Interviewer: The starting design is an antibody Fv: VH: QVQLVQSGAEVKKPGASVKVSCKASGYDVNKYFLNWMRQAPGQGLEWMGWIFPRFGAAKYADKFQGRVTFTLDTSISTAYMELSRLRSDDTAVYYCARSDMRRLSFEYWGQGTLVTVSS VL: DVVMTQSPLSLPVTLGQPASISCRSSQSVVSSLGNNYLHWYLQKPGQSPQLLIYKASNRASGVPDRFSGSGSGTDFTLKISRVEAEDVGVYYCMQSLHTPRTFGQGTKLEIK

Its target comes from the gammaproteobacterial F0F1 ATP synthase alpha subunit: MTELLKQKQYAPMSVAQQGLVLFAAERGYLEDVELAKIGSFEAALLAYVDRDHAPLMQEINQTGGYNDEIEGKLKAILDSFKATQSW

The two are predicted to dock like this:
Amino acid sequence: MTELLKQKQYAPMSVAQQGLVLFAAERGYLEDVELAKIGSFEAALLAYVDRDHAPLMQEINQTGGYNDEIEGKLKAILDSFKATQSW
Amino acid sequence: QVQLVQSGAEVKKPGASVKVSCKASGYDVNKYFLNWMRQAPGQGLEWMGWIFPRFGAAKYADKFQGRVTFTLDTSISTAYMELSRLRSDDTAVYYCARSDMRRLSFEYWGQGTLVTVSS
Amino acid sequence: DVVMTQSPLSLPVTLGQPASISCRSSQSVVSSLGNNYLHWYLQKPGQSPQLLIYKASNRASGVPDRFSGSGSGTDFTLKISRVEAEDVGVYYCMQSLHTPRTFGQGTKLEIK
Repeated sequence: MTELLKQKQYAPMSVAQQGLVLFAAERGYLEDVELAKIGSFEAALLAYVDRDHAPLMQEINQTGGYNDEIEGKLKAILDSFKATQSW
Repeated sequence: QVQLVQSGAEVKKPGASVKVSCKASGYDVNKYFLNWMRQAPGQGLEWMGWIFPRFGAAKYADKFQGRVTFTLDTSISTAYMELSRLRSDDTAVYYCARSDMRRLSFEYWGQGTLVTVSS
Repeated sequence: DVVMTQSPLSLPVTLGQPASISCRSSQSVVSSLGNNYLHWYLQKPGQSPQLLIYKASNRASGVPDRFSGSGSGTDFTLKISRVEAEDVGVYYCMQSLHTPRTFGQGTKLEIK
């Protein structure tokens, strides 16, 4: 019962969403996030990009890859998220 | 207690493949990177890449791209590193090691698996 | 690839005396948040590597306080204030900001 409800509540993460989370981890954006708050950081970040950066997320999902320009945009998104949002 | 237990030593001929296992226990494998390194006899350490089990994502050092594959069987919490088209200079001790998303240091290491490639 | 250069490569030390190992990276290992992704490992004879210092200056759990790390950017130092017999082995620095992750050549510490 609980596992079926959890599966309905958790939509699979897109390629772009997974990539953003891994980018954040690999580039040190999680270093100042309390361990207990990693999950809420992730949820808040994904809500932020779905709200404010949907066209970029769609582009990444369609192409399935990165380049230097896209990485630069992800860096800017993470810098802005951490400067303007809470989690 | 976190443990990473690797499969036993292997002897292979050039051109063959090897699959080394790393059984993880004592933590949620979906929350951490699992890294693979190797160390040729008398030499330093070389990073081969990582797998992130939650997403099934892997990253490989360019040197190994096309020859190495990382997989994980979540039902038994066991990661695998398969290296194909073996050469004599692939002789090394292979290590798995866990890193977390915050520090990216390798906190826990497996005991190592010696792979010897000789004709 | 970011090249990590250690000095010295061989370090004979008298018991009880200090030791110092340098690690220099060919590129900055500082994140945009100002943290240094430089780590130190000790590989004792016949063993797997073990983490000593993470992010330049943070001691890993269980590591004696005679070990300390310092430095930033591209220039890092590991110090042992008083060398003990159990400190024998090969010391490696490693950076984890850039792909591939890369290690220094190793510094072999021996008691003379």

How do they fit together?

Designer: Every structure and binding change here is a computational prediction, not an observation. H: and L: mark the heavy and light chains, each numbered sequentially; unprefixed residues are the target's.

H:Phe33, H:Trp50, H:Phe52 and H:Phe55 gather around Leu22 on a target helix, while H:Met101 and H:Arg102 meet Leu30. Salt bridges join H:Arg54 to Glu42, and both H:Lys59 and L:Arg101 to Glu26. The CDR-L1 loop lies against Glu31.

Interviewer: L:Asn35 packs against Glu31 and hydrogen-bonds to it. How does changing L:asparagine 35 to glutamine affect binding?

Designer: It greatly boosts predicted binding, and this mutant becomes the working design. The packing stays, the hydrogen bond goes, and L:Ser32 gains packing against Tyr29. The longer amide may let the loop settle more comfortably.

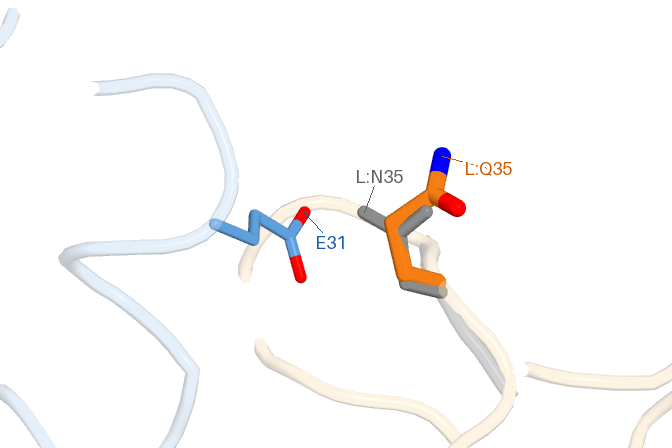
L:asparagine 35 to glutamine beside Glu31, with the old side chain gray, the new one orange and target residues blue. The close-ups each come from a single predicted structure, whose polar contacts are dashed; the discussion ignores those that don't recur across predictions.

Interviewer: L:Ser31 hydrogen-bonds to Glu31. Is the effect of L:serine 31 to threonine positive, negative or null?

Designer: Strongly negative for predicted affinity, with no reliable pose. The added methyl may fit poorly among its present neighbors, but there are no contacts to confirm that.

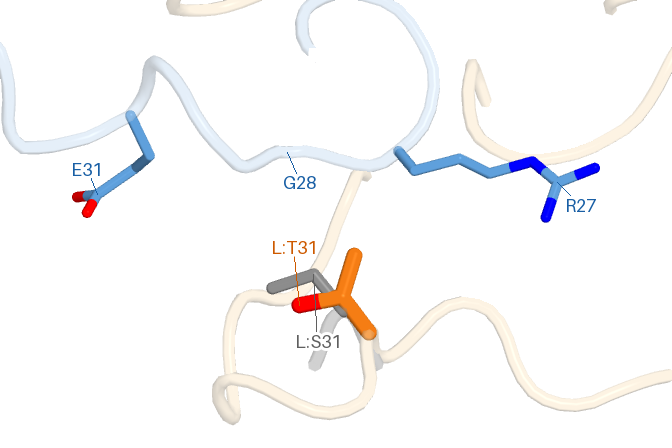
L:serine 31 to threonine, near Arg27, Gly28 and Glu31.

Interviewer: H:Arg54 pairs with Glu42, and L:Gly34 grazes Glu31. Would H:arginine 54 to asparagine plus L:glycine 34 to leucine give me a better binder?

Designer: No, a much worse one is predicted, its placement uncertain. Asparagine cannot replace the charge, and leucine may strain a loop shaped around glycine.

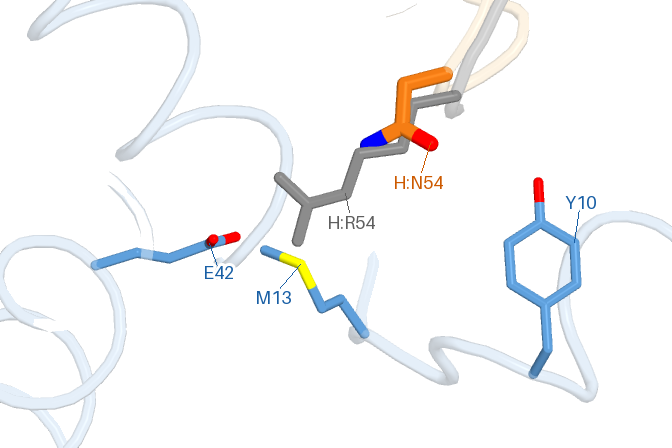
H:arginine 54 to asparagine, near Tyr10, Met13 and Glu42.

Interviewer: H:Phe33 touches Leu22 and Ala25; H:Phe55 covers Met13, Gln18, Val21 and Leu22. What do H:phenylalanine 33 to serine and H:phenylalanine 55 to serine do together?

Designer: They severely erode modelled binding, and no clear pose emerges. Small polar serines probably leave this largely hydrophobic patch uncovered.

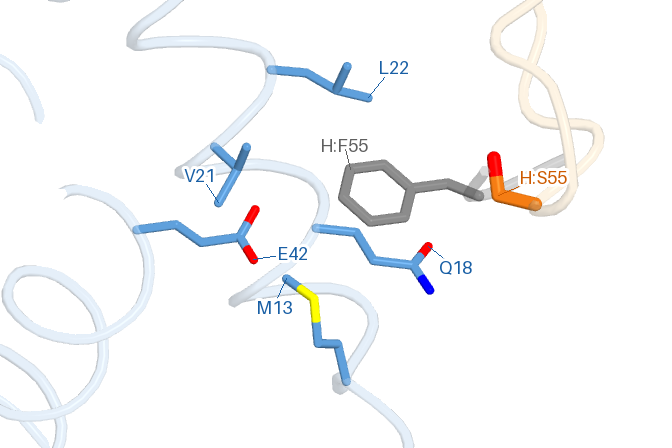
H:phenylalanine 55 to serine, overlaid on the earlier pose, with Met13, Gln18, Val21 and Leu22.

Interviewer: H:Phe52 touches Leu22. H:Arg102 lies along Leu30, Leu35 and Ile38 and hydrogen-bonds to Val33's backbone. L:Leu33 meets Tyr29, Glu31 and Lys82. What is the effect of H:phenylalanine 52 to arginine, H:arginine 102 to proline and L:leucine 33 to asparagine?

Designer: Strongly negative, by prediction. The pose shifts: H:Arg52 keeps Leu22 and pairs with Glu42, and H:Arg103 pairs with Glu31, but H:Pro102 sits on Ala25 and Glu26. L:Asn33 disengages, and L:Ser31 and L:Ser32 lose their hydrogen bonds. New salt bridges apparently cannot repay those losses.

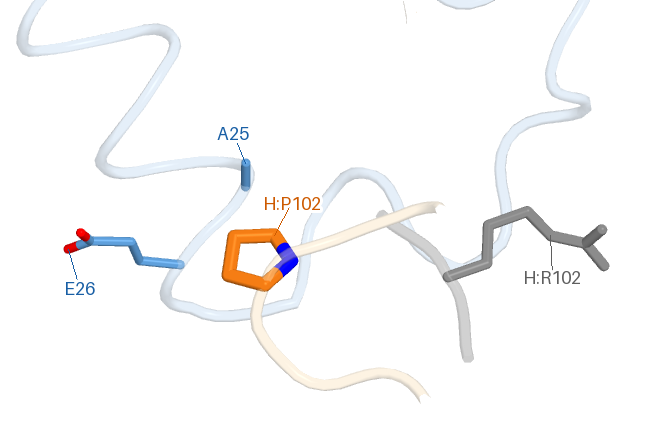
H:arginine 102 to proline near Ala25 and Glu26, with the old binder overlaid on the new pose.

Interviewer: Would H:arginine 54 to tyrosine, at the Glu42 bridge, and L:leucine 33 to histidine, against Tyr29, Glu31 and Lys82, make a better binder?

Designer: No, expect a far worse one, without a dependable pose. Losing the bridge is again a suspect, though the more polar histidine could also contribute.

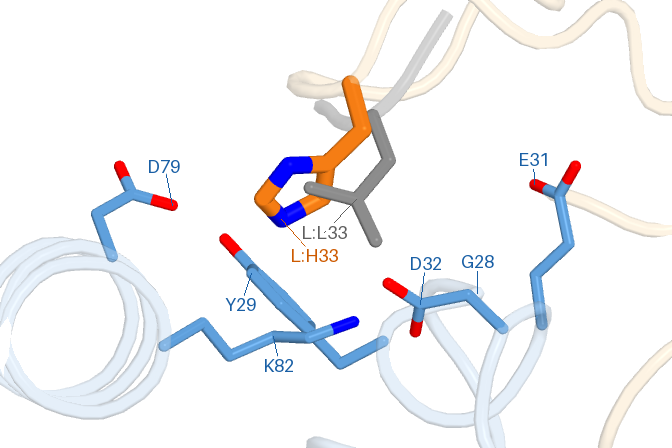
L:leucine 33 to histidine, near Tyr29, Glu31, Asp32 and Lys82.

Interviewer: How does binding respond to H:phenylalanine 55 to serine, on the Leu22 patch, with L:arginine 101 to tyrosine, at a Glu26 salt bridge?

Designer: Computed binding drops sharply, and the placement is unresolved. Hydrophobic cover and a charge disappear together, so their costs cannot be separated.

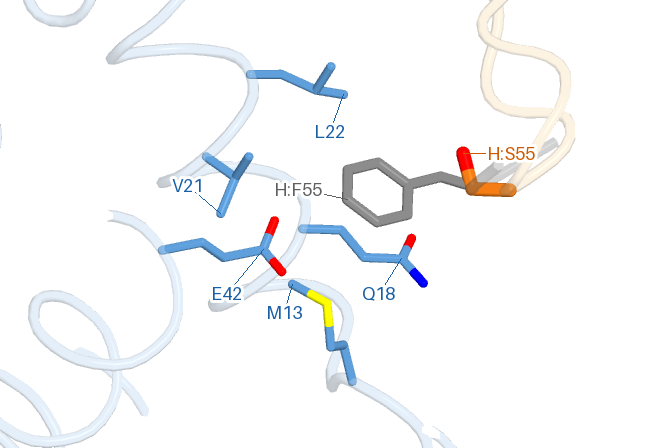
H:phenylalanine 55 to serine, overlaid on the earlier pose, with Met13, Val21 and Leu22.

Interviewer: H:Arg102 spans Leu30, Val33, Leu35 and Ile38, while H:Leu104 touches Glu26. Which way do H:arginine 102 to histidine and H:leucine 104 to isoleucine move affinity?

Designer: Downward, in the prediction. Histidine keeps both leucines but loses Ile38 and the Val33 bond, plausibly for lack of reach. H:Ile104 makes no lasting contact, and L:Ser32 releases Tyr29, although H:Met101 picks up Ile38.

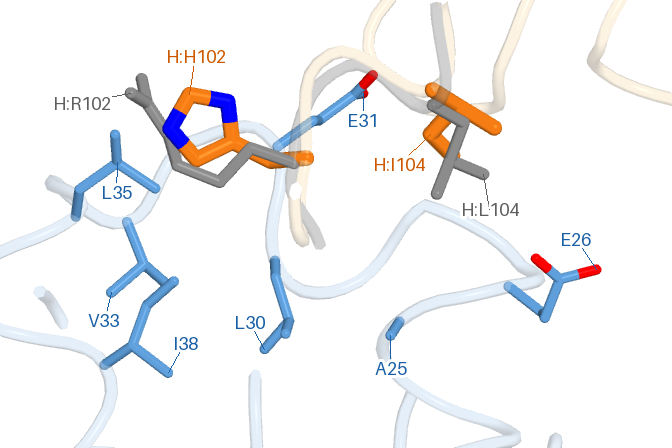
H:arginine 102 to histidine and H:leucine 104 to isoleucine, with Glu26, Leu30, Leu35 and Ile38.

Interviewer: L:Ser31 and L:Tyr37 both hydrogen-bond to Glu31, and the tyrosine packs against it and Gly28. Would ordering L:serine 31 to threonine with L:tyrosine 37 to phenylalanine get me a better binder?

Designer: Yes, a better one is predicted, and both edits enter the working design. L:Thr31 only brushes Arg27, Gly28 and Glu31, while L:Phe37 keeps Gly28. Both hydrogen bonds vanish, so the contacts don't explain the gain. Since threonine alone hurt, its effect seems to depend on its surroundings.

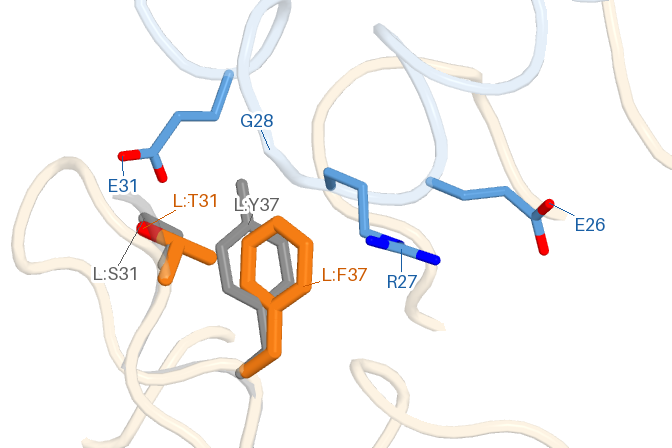
L:tyrosine 37 to phenylalanine and L:serine 31 to threonine, near Arg27, Gly28 and Glu31.

Interviewer: Now H:Phe52 touches Leu22, H:Arg102 covers Leu30, Leu35 and Ile38, and L:Leu33 meets Tyr29. How do H:phenylalanine 52 to methionine, H:arginine 102 to asparagine and L:leucine 33 to methionine change binding?

Designer: They badly erode predicted binding. H:Met52 keeps Leu22, and L:Met33 moves to Glu31. H:Asn102 bonds to Val33's backbone but misses Ile38, and L:Arg101 loses its bridge. Reduced hydrophobic cover may outweigh the contacts gained.

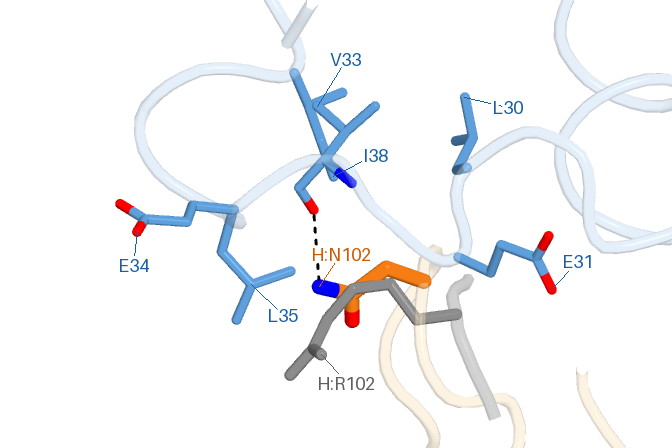
H:arginine 102 to asparagine, with Leu30, Val33, Leu35 and Ile38.

Interviewer: Take H:phenylalanine 55 to leucine on the Leu22 patch, H:lysine 59 to proline at its Glu26 bridge, and H:arginine 102 to isoleucine on the Leu30 patch. Positive, negative or null?

Designer: Heavily negative in the model, with no trustworthy pose. Hydrophobicity may not suffice without the original shapes, and proline removes a charge and could distort the backbone.

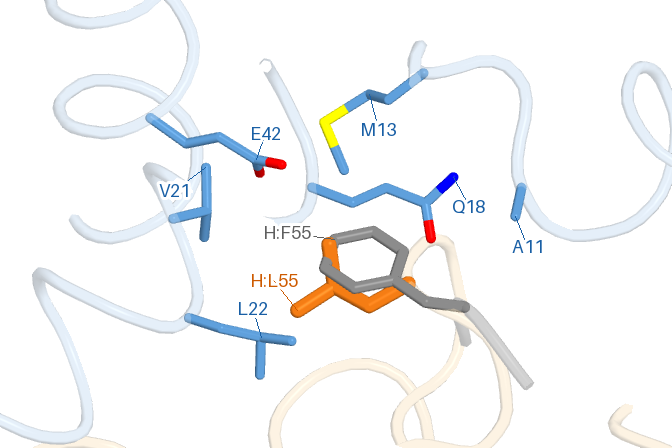
H:phenylalanine 55 to leucine, with Met13, Gln18, Val21 and Leu22.

Interviewer: Would H:arginine 102 to glutamate alone, against Leu30, Leu35 and Ile38, improve the binder?

Designer: No, it is predicted to be far worse and finds no convincing placement. Glutamate is shorter, and the nearby Glu31, Asp32 and Glu34 probably repel it.

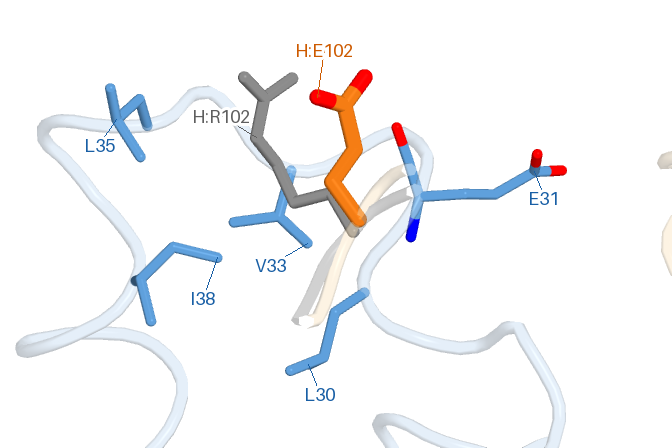
H:arginine 102 to glutamate, overlaid on the earlier pose, with Leu30, Glu31, Leu35 and Ile38.

Interviewer: H:Phe33 and H:Phe55 share Leu22, and L:Phe37 rests on Gly28. What happens with H:phenylalanine 33 to valine, H:phenylalanine 55 to alanine and L:phenylalanine 37 to tyrosine?

Designer: Modelled binding falls steeply, leaving the pose uncertain. Valine and alanine are nonpolar, but probably too small to stand in for the rings.

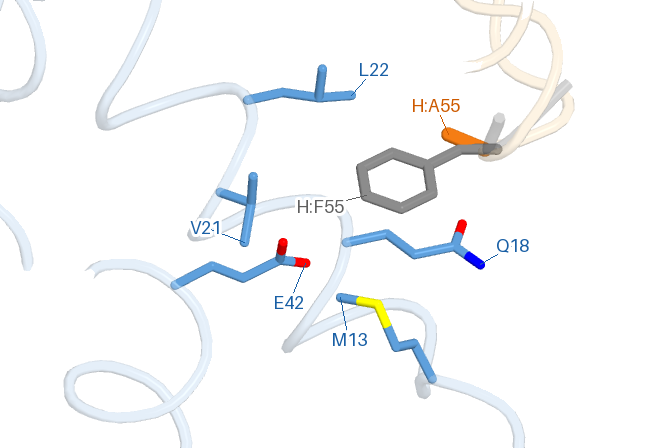
H:phenylalanine 55 to alanine, overlaid on the earlier pose, with Met13, Val21 and Leu22.

Interviewer: H:Leu104 touches Glu26, L:Arg101 pairs with it, and L:Phe37 meets Gly28. What is the net effect of H:leucine 104 to serine, L:phenylalanine 37 to tyrosine and L:arginine 101 to serine?

Designer: Positive for predicted affinity, so all three join the working design. Neither serine holds the target, L:Tyr37 packs against Glu31, and H:Trp50 loses its Glu26 hydrogen bond. However, H:Asp100 gains Leu35, H:Met101 gains Ile38, and H:Arg102 bonds to Glu31's backbone. Smaller side chains may let CDR-H3 seat more closely, though no single edit can be credited.

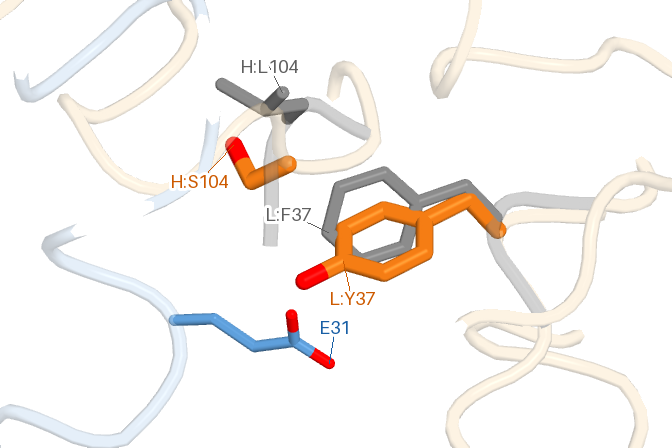
L:phenylalanine 37 to tyrosine and H:leucine 104 to serine near Glu31, with the old binder overlaid on the new pose.

Interviewer: H:Phe55 covers the Leu22 patch, and H:Met101 touches Ala25, Leu30 and Ile38. Would H:phenylalanine 55 to arginine with H:methionine 101 to tyrosine bind better?

Designer: No, far worse by prediction, with no settled pose. Arginine puts charge on a greasy surface, and a rigid ring may not fit where flexible methionine does.

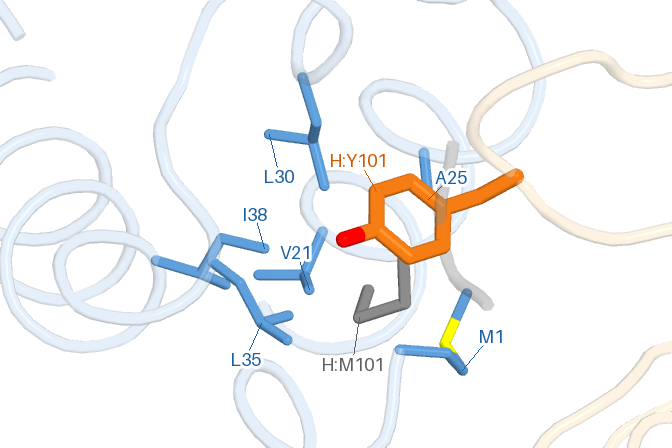
H:methionine 101 to tyrosine, with Ala25, Leu30, Leu35 and Ile38.

Interviewer: H:Phe33 meets Leu22 and Ala25, H:Arg103 now pairs with Glu31, and L:Leu33 touches Glu31 and Asp32. How do H:phenylalanine 33 to valine, H:arginine 103 to tyrosine and L:leucine 33 to histidine alter binding?

Designer: They greatly weaken computed binding, and no credible arrangement emerges. Lost aromatic packing, lost charge or the altered light-chain loop could each be responsible.

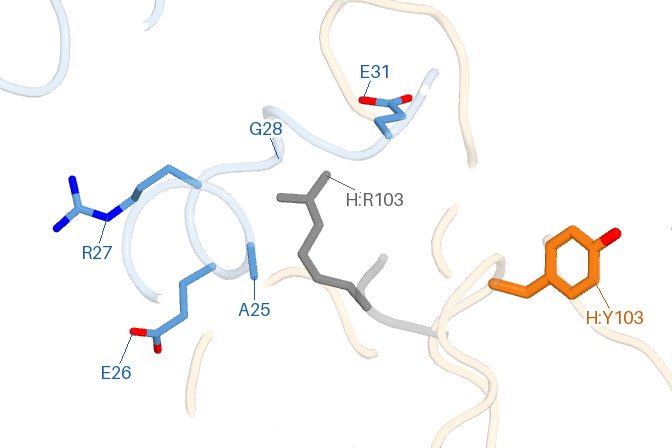
H:arginine 103 to tyrosine, overlaid on the earlier pose, with Glu26, Gly28 and Glu31.

Interviewer: And H:arginine 103 to leucine alone, at that Glu31 bridge: positive, negative or null?

Designer: Strongly negative in the prediction. Leucine finds no stable contact, the pose shifts, and H:Arg102 loses its bond to Glu31's backbone. The salt bridge probably anchors the loop.

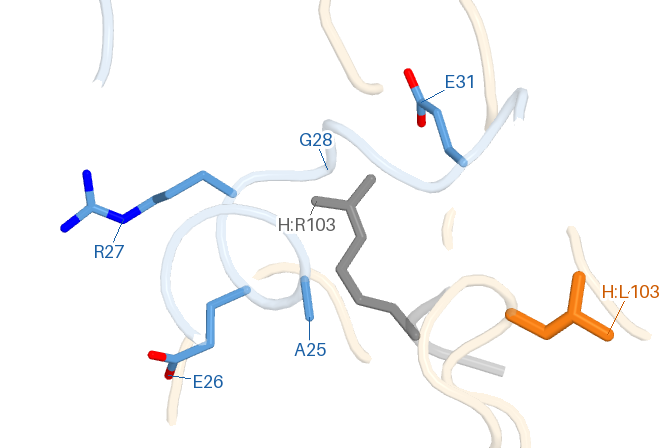
H:arginine 103 to leucine, with Glu26, Gly28 and Glu31.

Interviewer: Which design comes out best overall?

Designer: The one carrying L:Thr31, L:Gln35, L:Ser101 and H:Ser104, with L:Tyr37 restored. It has a confidently modelled interface and is predicted to bind far better than the start: VH: QVQLVQSGAEVKKPGASVKVSCKASGYDVNKYFLNWMRQAPGQGLEWMGWIFPRFGAAKYADKFQGRVTFTLDTSISTAYMELSRLRSDDTAVYYCARSDMRRSSFEYWGQGTLVTVSS VL: DVVMTQSPLSLPVTLGQPASISCRSSQSVVTSLGQNYLHWYLQKPGQSPQLLIYKASNRASGVPDRFSGSGSGTDFTLKISRVEAEDVGVYYCMQSLHTPSTFGQGTKLEIK

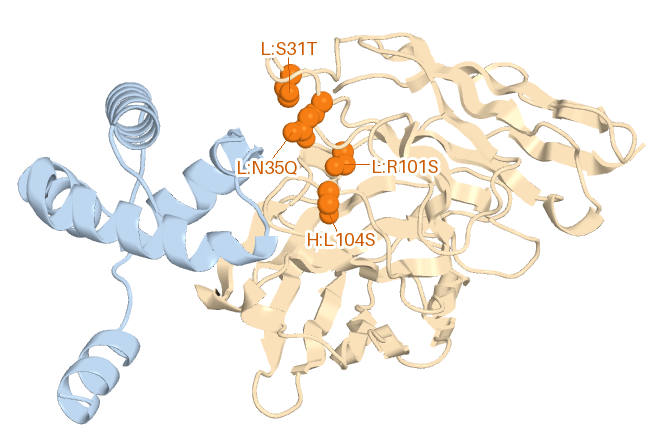
The final complex, with the target pale blue, the binder pale orange and side chains that differ from the start as orange spheres.

Interviewer: So what does this target want?

Designer: The predictions favor covered hydrophobic patches bordered by positive charges. That means aromatic rings at H:33, H:52 and H:55 around Leu22, and flexible H:Met101 with long H:Arg102 across Leu30, Leu35 and Ile38. H:Arg103, H:Arg54 and H:Lys59 pair with Glu31, Glu42 and Glu26, respectively. Of these positions, only H:102 and H:103 are tested singly, so the rest are less certain.

Near Glu31, the predictions prefer glutamine at L:35, while threonine at L:31 depends on accompanying edits. Small serines suit H:104 and L:101 in combination, so not every salt bridge needs keeping. The predictions argue against shrinking the rings over Leu22, shortening H:Arg102 or reversing its charge, and neutralizing H:Arg103.